User: The target is a DUF1570 domain-containing protein from Chloroflexota: MRVLGRELADPFTEFWDEFSPDLTVTESDIENGLSTVFGDQGADATAPYEPRWMSLPDDDLAHHVAHELTHQVMVSRKYPKTMRGVGYPPNSAEARVGEDLEEMVLHPSLEVILEPFGFSHEFILNRMAEGARGGMSSAPVPDYGTPWHFTWAIRHCLLRMELPRHLWTPIETIYTERAPEAAALGRELLDIMLEVGWGGREQALEAMTRTRDCLSLDVQDKVLVLDTDTGRIL

The starting nanobody is: DVQLVESGGGLVQPGGSLRLSCAASESFSKRKVMAWYRQGPGEQRELVAVIGRRGSTRYADSVKGRFTISRDNAKNMVYLLMSNLRPEDTAVYYCNRVFEGPWGQGTQVTVSS

This is the structural model for those sequences.
């Protein structure tokens, strides 16, 4: 199957054949770099853009596209979502915390959906680890209780679930040295994720609600949880 | 209506063999990626073996060389041949499309001397 002028083979073609009936995205959309999958730069041939999609190895491009499309599969399966509280604009740090929480909760279920296809994990895991080390080493340590503090705690939990020990250990060291309170909160989030488990929409709903509450993000409706099956806001 | 039924589990000694079967409706399994999963007591459900639409197979590292997944599309059957069974293979085994609910009842495999 063609993606950004490149021919992608299995496992991507098998993933596409399995899930394309459940998607609104067409083969032509993927080939032409539809912005909902690749961002604005992928869909506009005349716009100046970073060629990051064009420079990826085939396996990495395949995995990235499958990952983004799996979010749409999860929508069709009624997985929950976070919503920002009405007091926060869409691009605020507060709105970002809700998006980060959603990703943390849904990511292990997303990976379970992808696992049968056998996409390479190596690129994604190395990119996650590199990004975390670079960002944490250069960024100011966020003050306790700020949106960036919650983002660091959420990232701690996500990276601990996803990274093998040799990639996680350097990151754990940075957390221990620079942000021990965020790490402690990240471990509390991990305890909830492990207790609830993943791989189903009901588990995701429980985990999303409990991790949101653990961060006190229910207070003043900072982060709302939408049960997409019933329409209830929790 | 039941979309799938797992069967063929039982009690077996270490080193023994079992063949699990998954009878699925045509609308559920035909031309789909199918997989066997297992869940031990107090554990998360884990992927065991996958069979693709075109017959490609993949296995968890813990079962490679011991387990064989196969399918018969004409009969809407998926099979898991398990050989050289170990106590750690004790679990409820489930057949499904790529982690799609609802799940069947599963079939219990117990490996014990």
């Amino acid at each position: 199957m063609r993606v950004l002028g490149r021919e992608l083979a299995d496992p991507f073609t098998e993933f596409w054949d399995e899930f394309s009936p459940d998607l609104t995205v067409t083969e032509s959309d993927i080939e032409n770099g539809l912005s909902t999958v690749f961002g604005d730069q992928g869909a506009d041939a005349t716009a100046p853009y970073e060629p990051r999609w064009m420079s990826l190895p085939d396996d990495d491009l395949a995995h990235h596209v499958a990952h983004e499309l799996t979010h749409q599969v999860m929508v069709s399966r009624k997985y929950p979502k976070t919503m920002r509280g009405v007091g926060y604009p869409p691009n605020s740090a507060e709105a970002r915390v809700g998006e980060d929480l959603e990703e943390m909760v849904l990511h292990p279920s997303l990976e379970v959906i992808l696992e049968p296809f056998g996409f390479s994990h190596e690129f994604i895991l190395n990119r996650m680890a590199e990004g975390a080390r670079g960002g944490m080493s250069s960024a100011p340590v966020p003050d306790y209780g700020t949106p960036w503090h919650f983002t660091w705690a959420i990232r701690h939990c996500l990276l601990r679930m996803e990274l093998p020990r040799h990639l996680w250990t350097p990151i754990e060291t940075i957390y221990t040295e620079r942000a021990p309170e965020a790490a402690a909160l990240g471990r509390e989030l991990l305890d909830i994720m492990l207790e609830v488990g993943w791989g189903g929409r009901e588990q995701a709903l429980e985990a999303m609600t409990r991790t949101r509450d653990c961060l006190s993000l229910d207070v003043q409706d900072k982060v709302l949880v939408l049960d997409t099956d019933t329409g209830r806001i929790l | 209506d039941v979309q799938l039924v797992e069967s063929g589990g039982g009690l077996v000694q270490p080193g023994g063999s079992l063949r699990l079967s998954c009878a699925a409706s045509e609308s559920f399994s035909k031309r789909k990626v199918m997989a066997w999963y297992r869940q031990g007591p107090g554990e998360q459900r884990e992927l065991v073996a996958v069979i693709g639409r075109r017959g490609s197979t993949r296995y968890a590292d813990s079962v490679k060389g011991r387990f064989t997944i196969s399918r018969d599309n004409a009969k809407n059957m998926v099979y898991l041949l398990m050989s050289n069974l170990r106590p750690e293979d004790t679990a409820v085994y489930y057949c499904n499309r790529v982690f799609e609910g609802p799940w069947g009842q599963g079939t219990q495999v117990t490996v014990s001397s």

Where do they meet?

Reply: The largely helical target site combines an acidic stretch (Asp10, Glu14, Asp17, Glu18, Asp22), a hydrophobic patch (Val112, Ile113, Pro116, Phe117) and Arg77. Numbering is sequential along each chain. All structures and binding effects here are computed predictions, not experimental findings.

User: What does R54Y do in the nanobody's CDR2?

Reply: Arg54 forms salt bridges with target Asp10 and Asp17 and hydrogen-bonds to Thr13. With tyrosine, predicted affinity is far lower. No reliable binding pose emerges, probably because a neutral ring cannot replace those charge pairs.

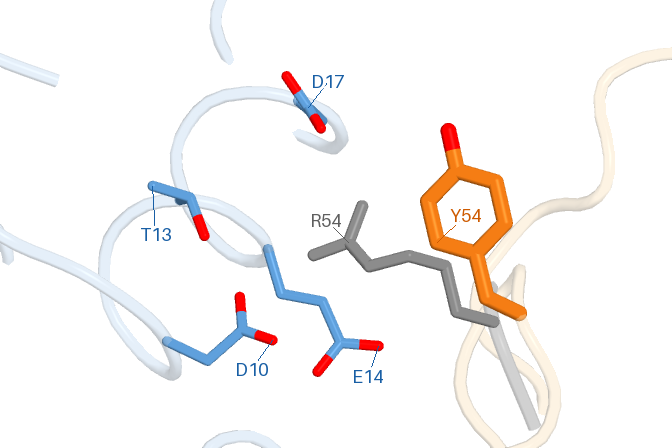
R54Y near target Asp10, Thr13 and Asp17, with the old side chain gray, the new orange and target residues blue. Each close-up shows one of several predicted models, with close polar atoms joined by dashes; a bond that most other predictions lack is treated as absent in the text.

User: What about R58M with F99T?

Reply: In CDR2, Arg58 hydrogen-bonds to the target backbone at Glu115 and Pro116 and rests against Phe117 and Gly118. In CDR3, Phe99 makes a backbone hydrogen bond to target Arg77. The pair is predicted to be severely damaging. This candidate cannot be placed confidently, and either mutation could be responsible.

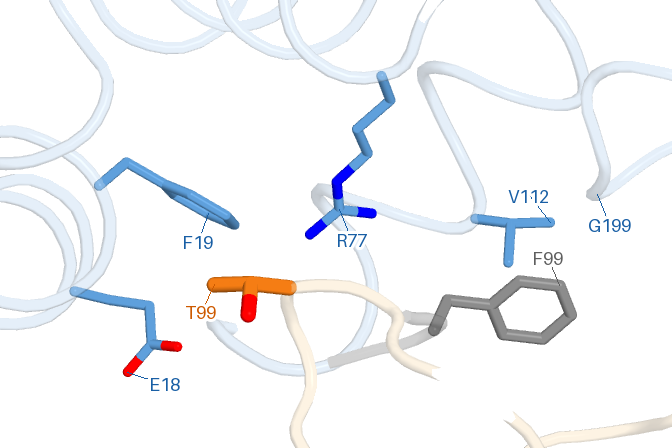
F99T overlaid on the earlier pose, near target Arg77 and Val112.

User: And R53N with R58K?

Reply: Arg53, in CDR2, makes a backbone hydrogen bond to target Glu14 and touches Asp17, while Arg58 holds the target backbone. Predicted affinity is much lower than for the start. The pose is uncertain although lysine stays positive, so charge alone may not suffice at 58, but R53N could also contribute.

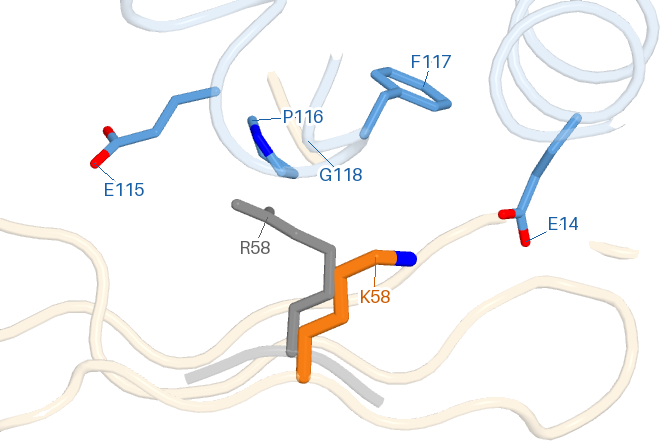
R58K beside target Glu115, Pro116 and Phe117.

User: What if R53G alone removes the side chain touching target Asp17?

Reply: Predicted affinity is higher, making this the best design so far. Gly53 keeps the backbone bond to target Glu14. The arginine side chain seems dispensable, and glycine may let the loop settle more easily.

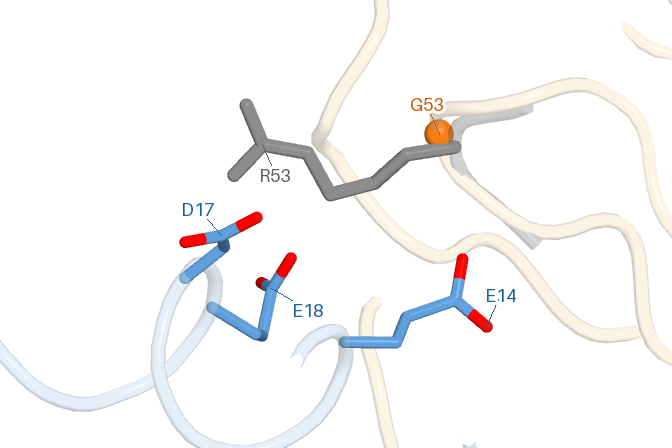
R53G near target Glu14, Asp17 and Glu18.

User: Building on that, how does E100R fare?

Reply: Glu100, in CDR3, lies against target Arg77. Reversing its charge is predicted to be damaging. Arg100 gains salt bridges to target Glu18 and Asp22 but sits near the positive Arg77, and repulsion may outweigh those gains.

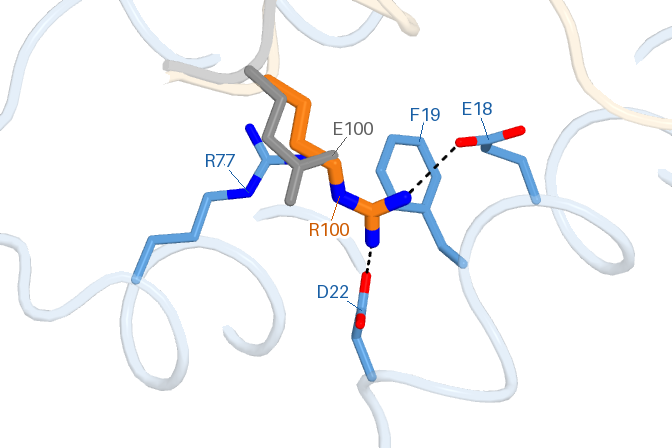
E100R among target Glu18, Asp22 and Arg77.

User: How about R58V with F99P?

Reply: Arg58 still holds the target backbone, and Phe99 bonds to target Arg77 while touching Val112 and Gly199. This candidate has far lower predicted affinity. It finds no dependable pose. Valine cannot make arginine's side-chain hydrogen bonds and proline lacks a backbone NH, so either could disrupt an anchor.

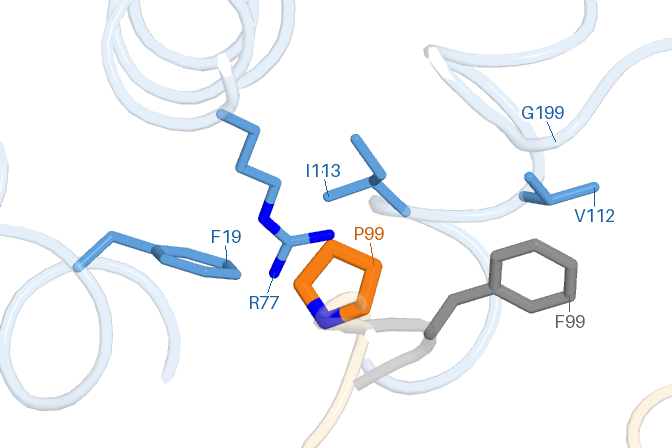
F99P overlaid on the earlier pose, beside target Arg77, Val112 and Gly199.

User: And V33R with R58W?

Reply: Val33, in CDR1, contacts target Glu14, Glu18 and Phe117, with a backbone bond to Glu18. Replacing it along with the backbone-binding Arg58 is predicted to be highly damaging. The binding geometry is unresolved; both bulky replacements may fit poorly.

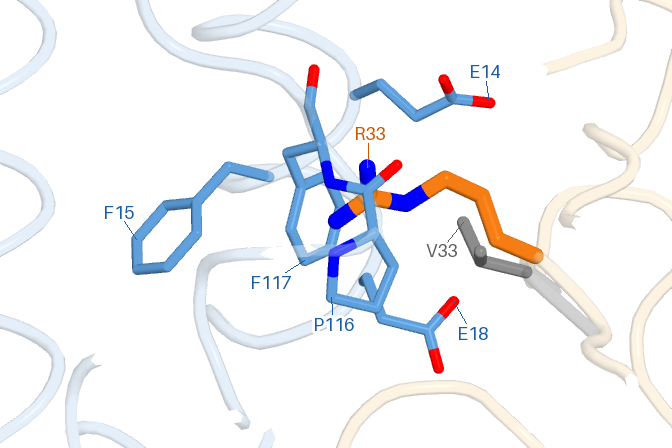
V33R overlaid on the earlier pose, near target Glu14, Glu18 and Phe117.

User: What happens with V33H and S56R?

Reply: Val33 has those same contacts, while Ser56 in CDR2 only grazes target Glu14. Predicted affinity is lower. His33 adds a hydrogen bond to target Glu18 and Arg56 pairs with Glu14, but binder Gly53 loses its bond and Val98 loses contact with target Phe19 and Phe117. The new polar contacts may not repay those losses.

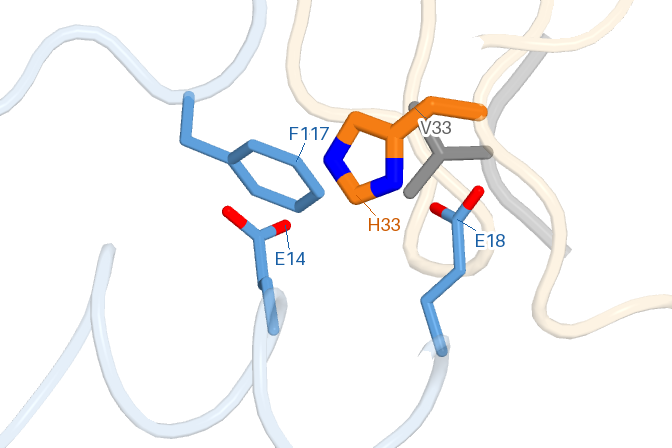
V33H beside target Glu14, Glu18 and Phe117.

User: What about G52F with F99Y?

Reply: Gly52, in CDR2, scarcely reaches target Glu14; Phe99 meets target Arg77, Val112 and Gly199. Predicted affinity is far higher, and both mutations join R53G. Phe52 packs against target Glu14, Pro116 and Phe117, while Tyr99 preserves the earlier contacts. Nearby bonds rearrange, with binder Lys32 replacing Arg54 at target Asp17. Filling space at 52 plausibly helps, though neither mutation is tested alone.

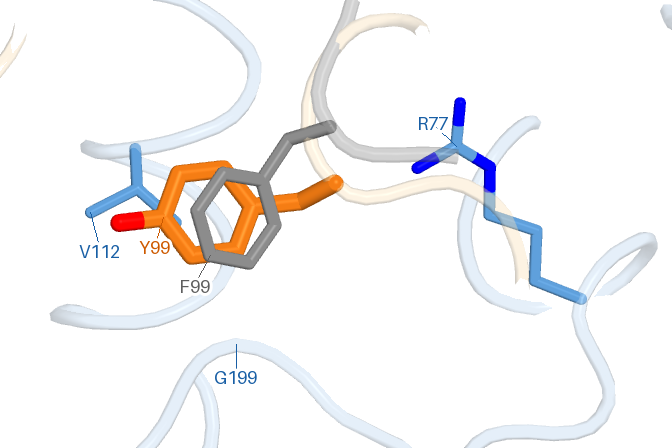
F99Y near target Arg77, Val112 and Gly199.

User: From there, what do V98Y and E100D do?

Reply: Val98, in CDR3, sits against target Ile113 and Pro116 and makes a backbone bond to Arg77, which binder Glu100 also touches. The combination is predicted to be strongly damaging. Asp100 forms a salt bridge with target Arg77, but Tyr98 has no stable contact, suggesting its ring is too large here.

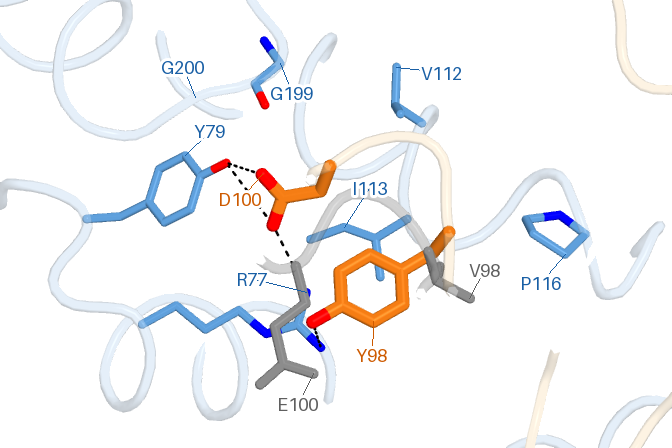
V98Y and E100D near target Arg77, Ile113 and Pro116.

User: And K32G with F52Y?

Reply: Lys32, in CDR1, pairs with target Asp17 and makes a backbone bond to Glu18; Phe52 covers target Glu14, Pro116 and Phe117. Predicted affinity is lower than for the best design so far. Gly32 hardly contacts the target, while Tyr52 exchanges packing on Pro116 for a hydrogen bond to its backbone. Losing the lysine or burying a hydroxyl could explain the decline.

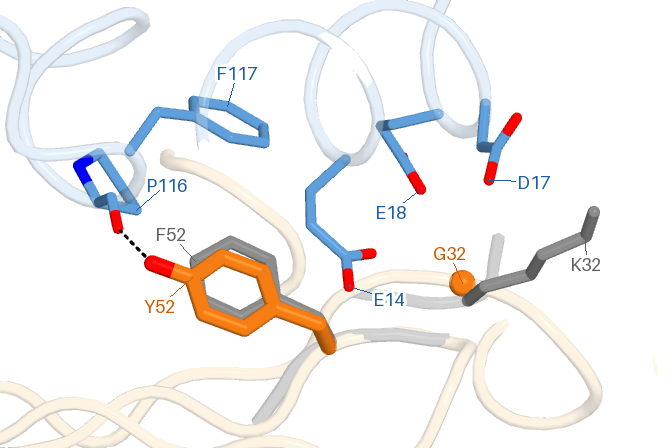
F52Y and K32G near target Asp17, Glu18 and Pro116.

User: How do V33A and V98I fare?

Reply: Val33 touches target Glu18 and Phe117, and Val98 touches target Ile113 and Pro116. The pair is predicted to be advantageous and is carried forward. Both positions keep their backbone bonds. Ala33 gives up its packing while Ile98 reaches target Phe117, so the size changes may complement each other. Binder Lys32 shifts to target Asp22, and Arg54 regains target Asp17.

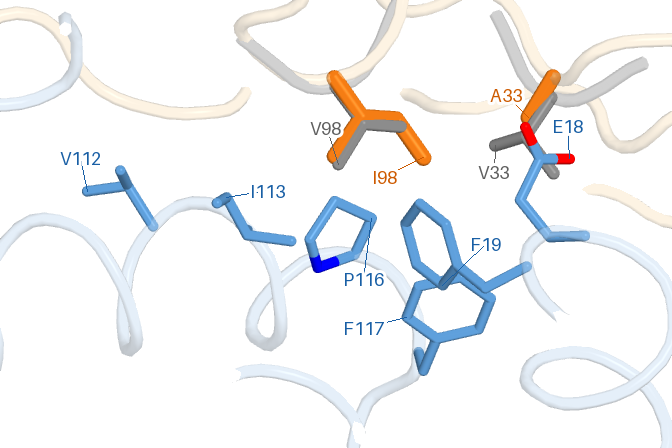
V98I and V33A around target Glu18, Ile113 and Phe117.

User: What about K32R with Y99A?

Reply: Lys32 pairs with target Asp22; Tyr99 bonds to target Arg77 and lies against Val112 and Gly199. This candidate's predicted affinity is lower. Arg32 keeps the salt bridge and adds bonds to target Glu18, but Ala99 retains only its backbone bond. Lost ring packing is the likelier cost.

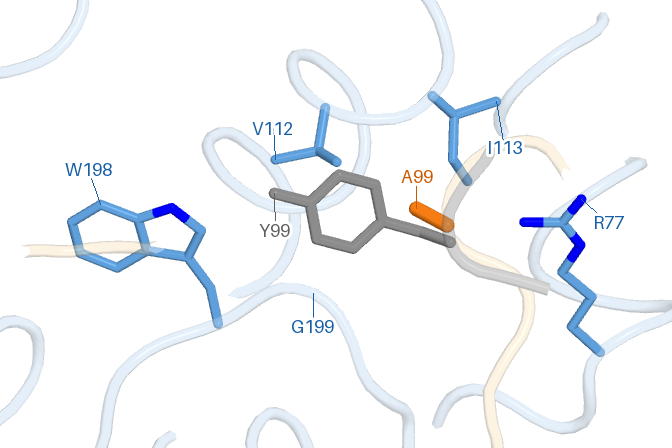
Y99A beside target Arg77, Val112 and Gly199.

User: And F52M with Y99K?

Reply: Phe52 now touches target Glu14 and Phe117, and Tyr99 sits as before. Together the mutations are predicted to be very damaging. Met52 keeps both contacts, but Lys99 turns to target Phe19 and Asp22, close to the positive Arg77. Binder Lys32 loses its salt bridge, and Ile98 leaves target Ile113. Repulsion and competition for Asp22 may both contribute.

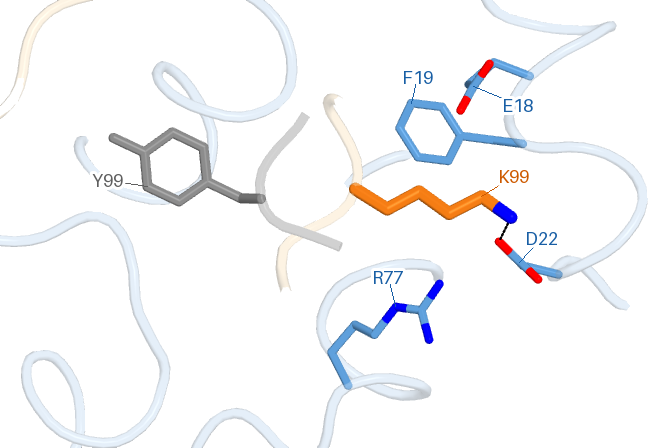
Y99K near target Phe19, Asp22 and Arg77, with the old binder overlaid on the new pose.

User: Which design is best overall?

Reply: The one carrying V33A, G52F, R53G, V98I and F99Y has a confidently modelled interface and far higher predicted affinity than the start: DVQLVESGGGLVQPGGSLRLSCAASESFSKRKAMAWYRQGPGEQRELVAVIFGRGSTRYADSVKGRFTISRDNAKNMVYLLMSNLRPEDTAVYYCNRIYEGPWGQGTQVTVSS

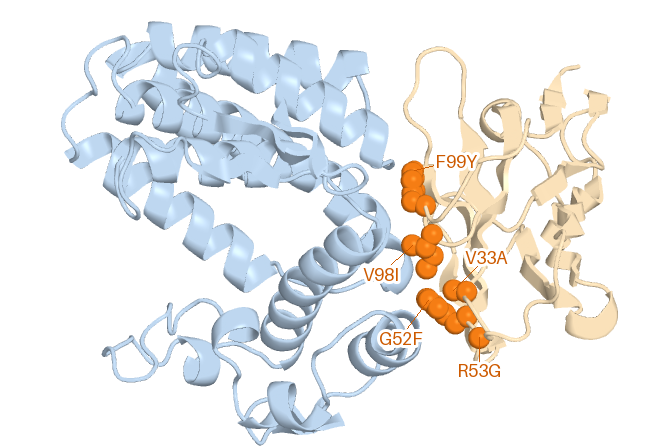
The final complex, with the target pale blue, the binder pale orange and changed side chains as orange spheres.

User: What does this target want from a binder?

Reply: The predictions favor positive side chains at binder positions 32 and 54, facing the acidic stretch, and arginine at 58 to reach the backbone of target Pro116. Around the hydrophobic patch, they favor binder Phe52, Ile98 and an aromatic residue at 99, supported by Leu47 and Val50. Small residues suit 33 and 53, and glutamate at 100 complements target Arg77.

They argue against replacing Arg54 or Arg58, adding bulk at 33, putting a ring at 98, or placing positive charge at 99 or 100. Most of these preferences come from paired mutations, so individual contributions remain inferences.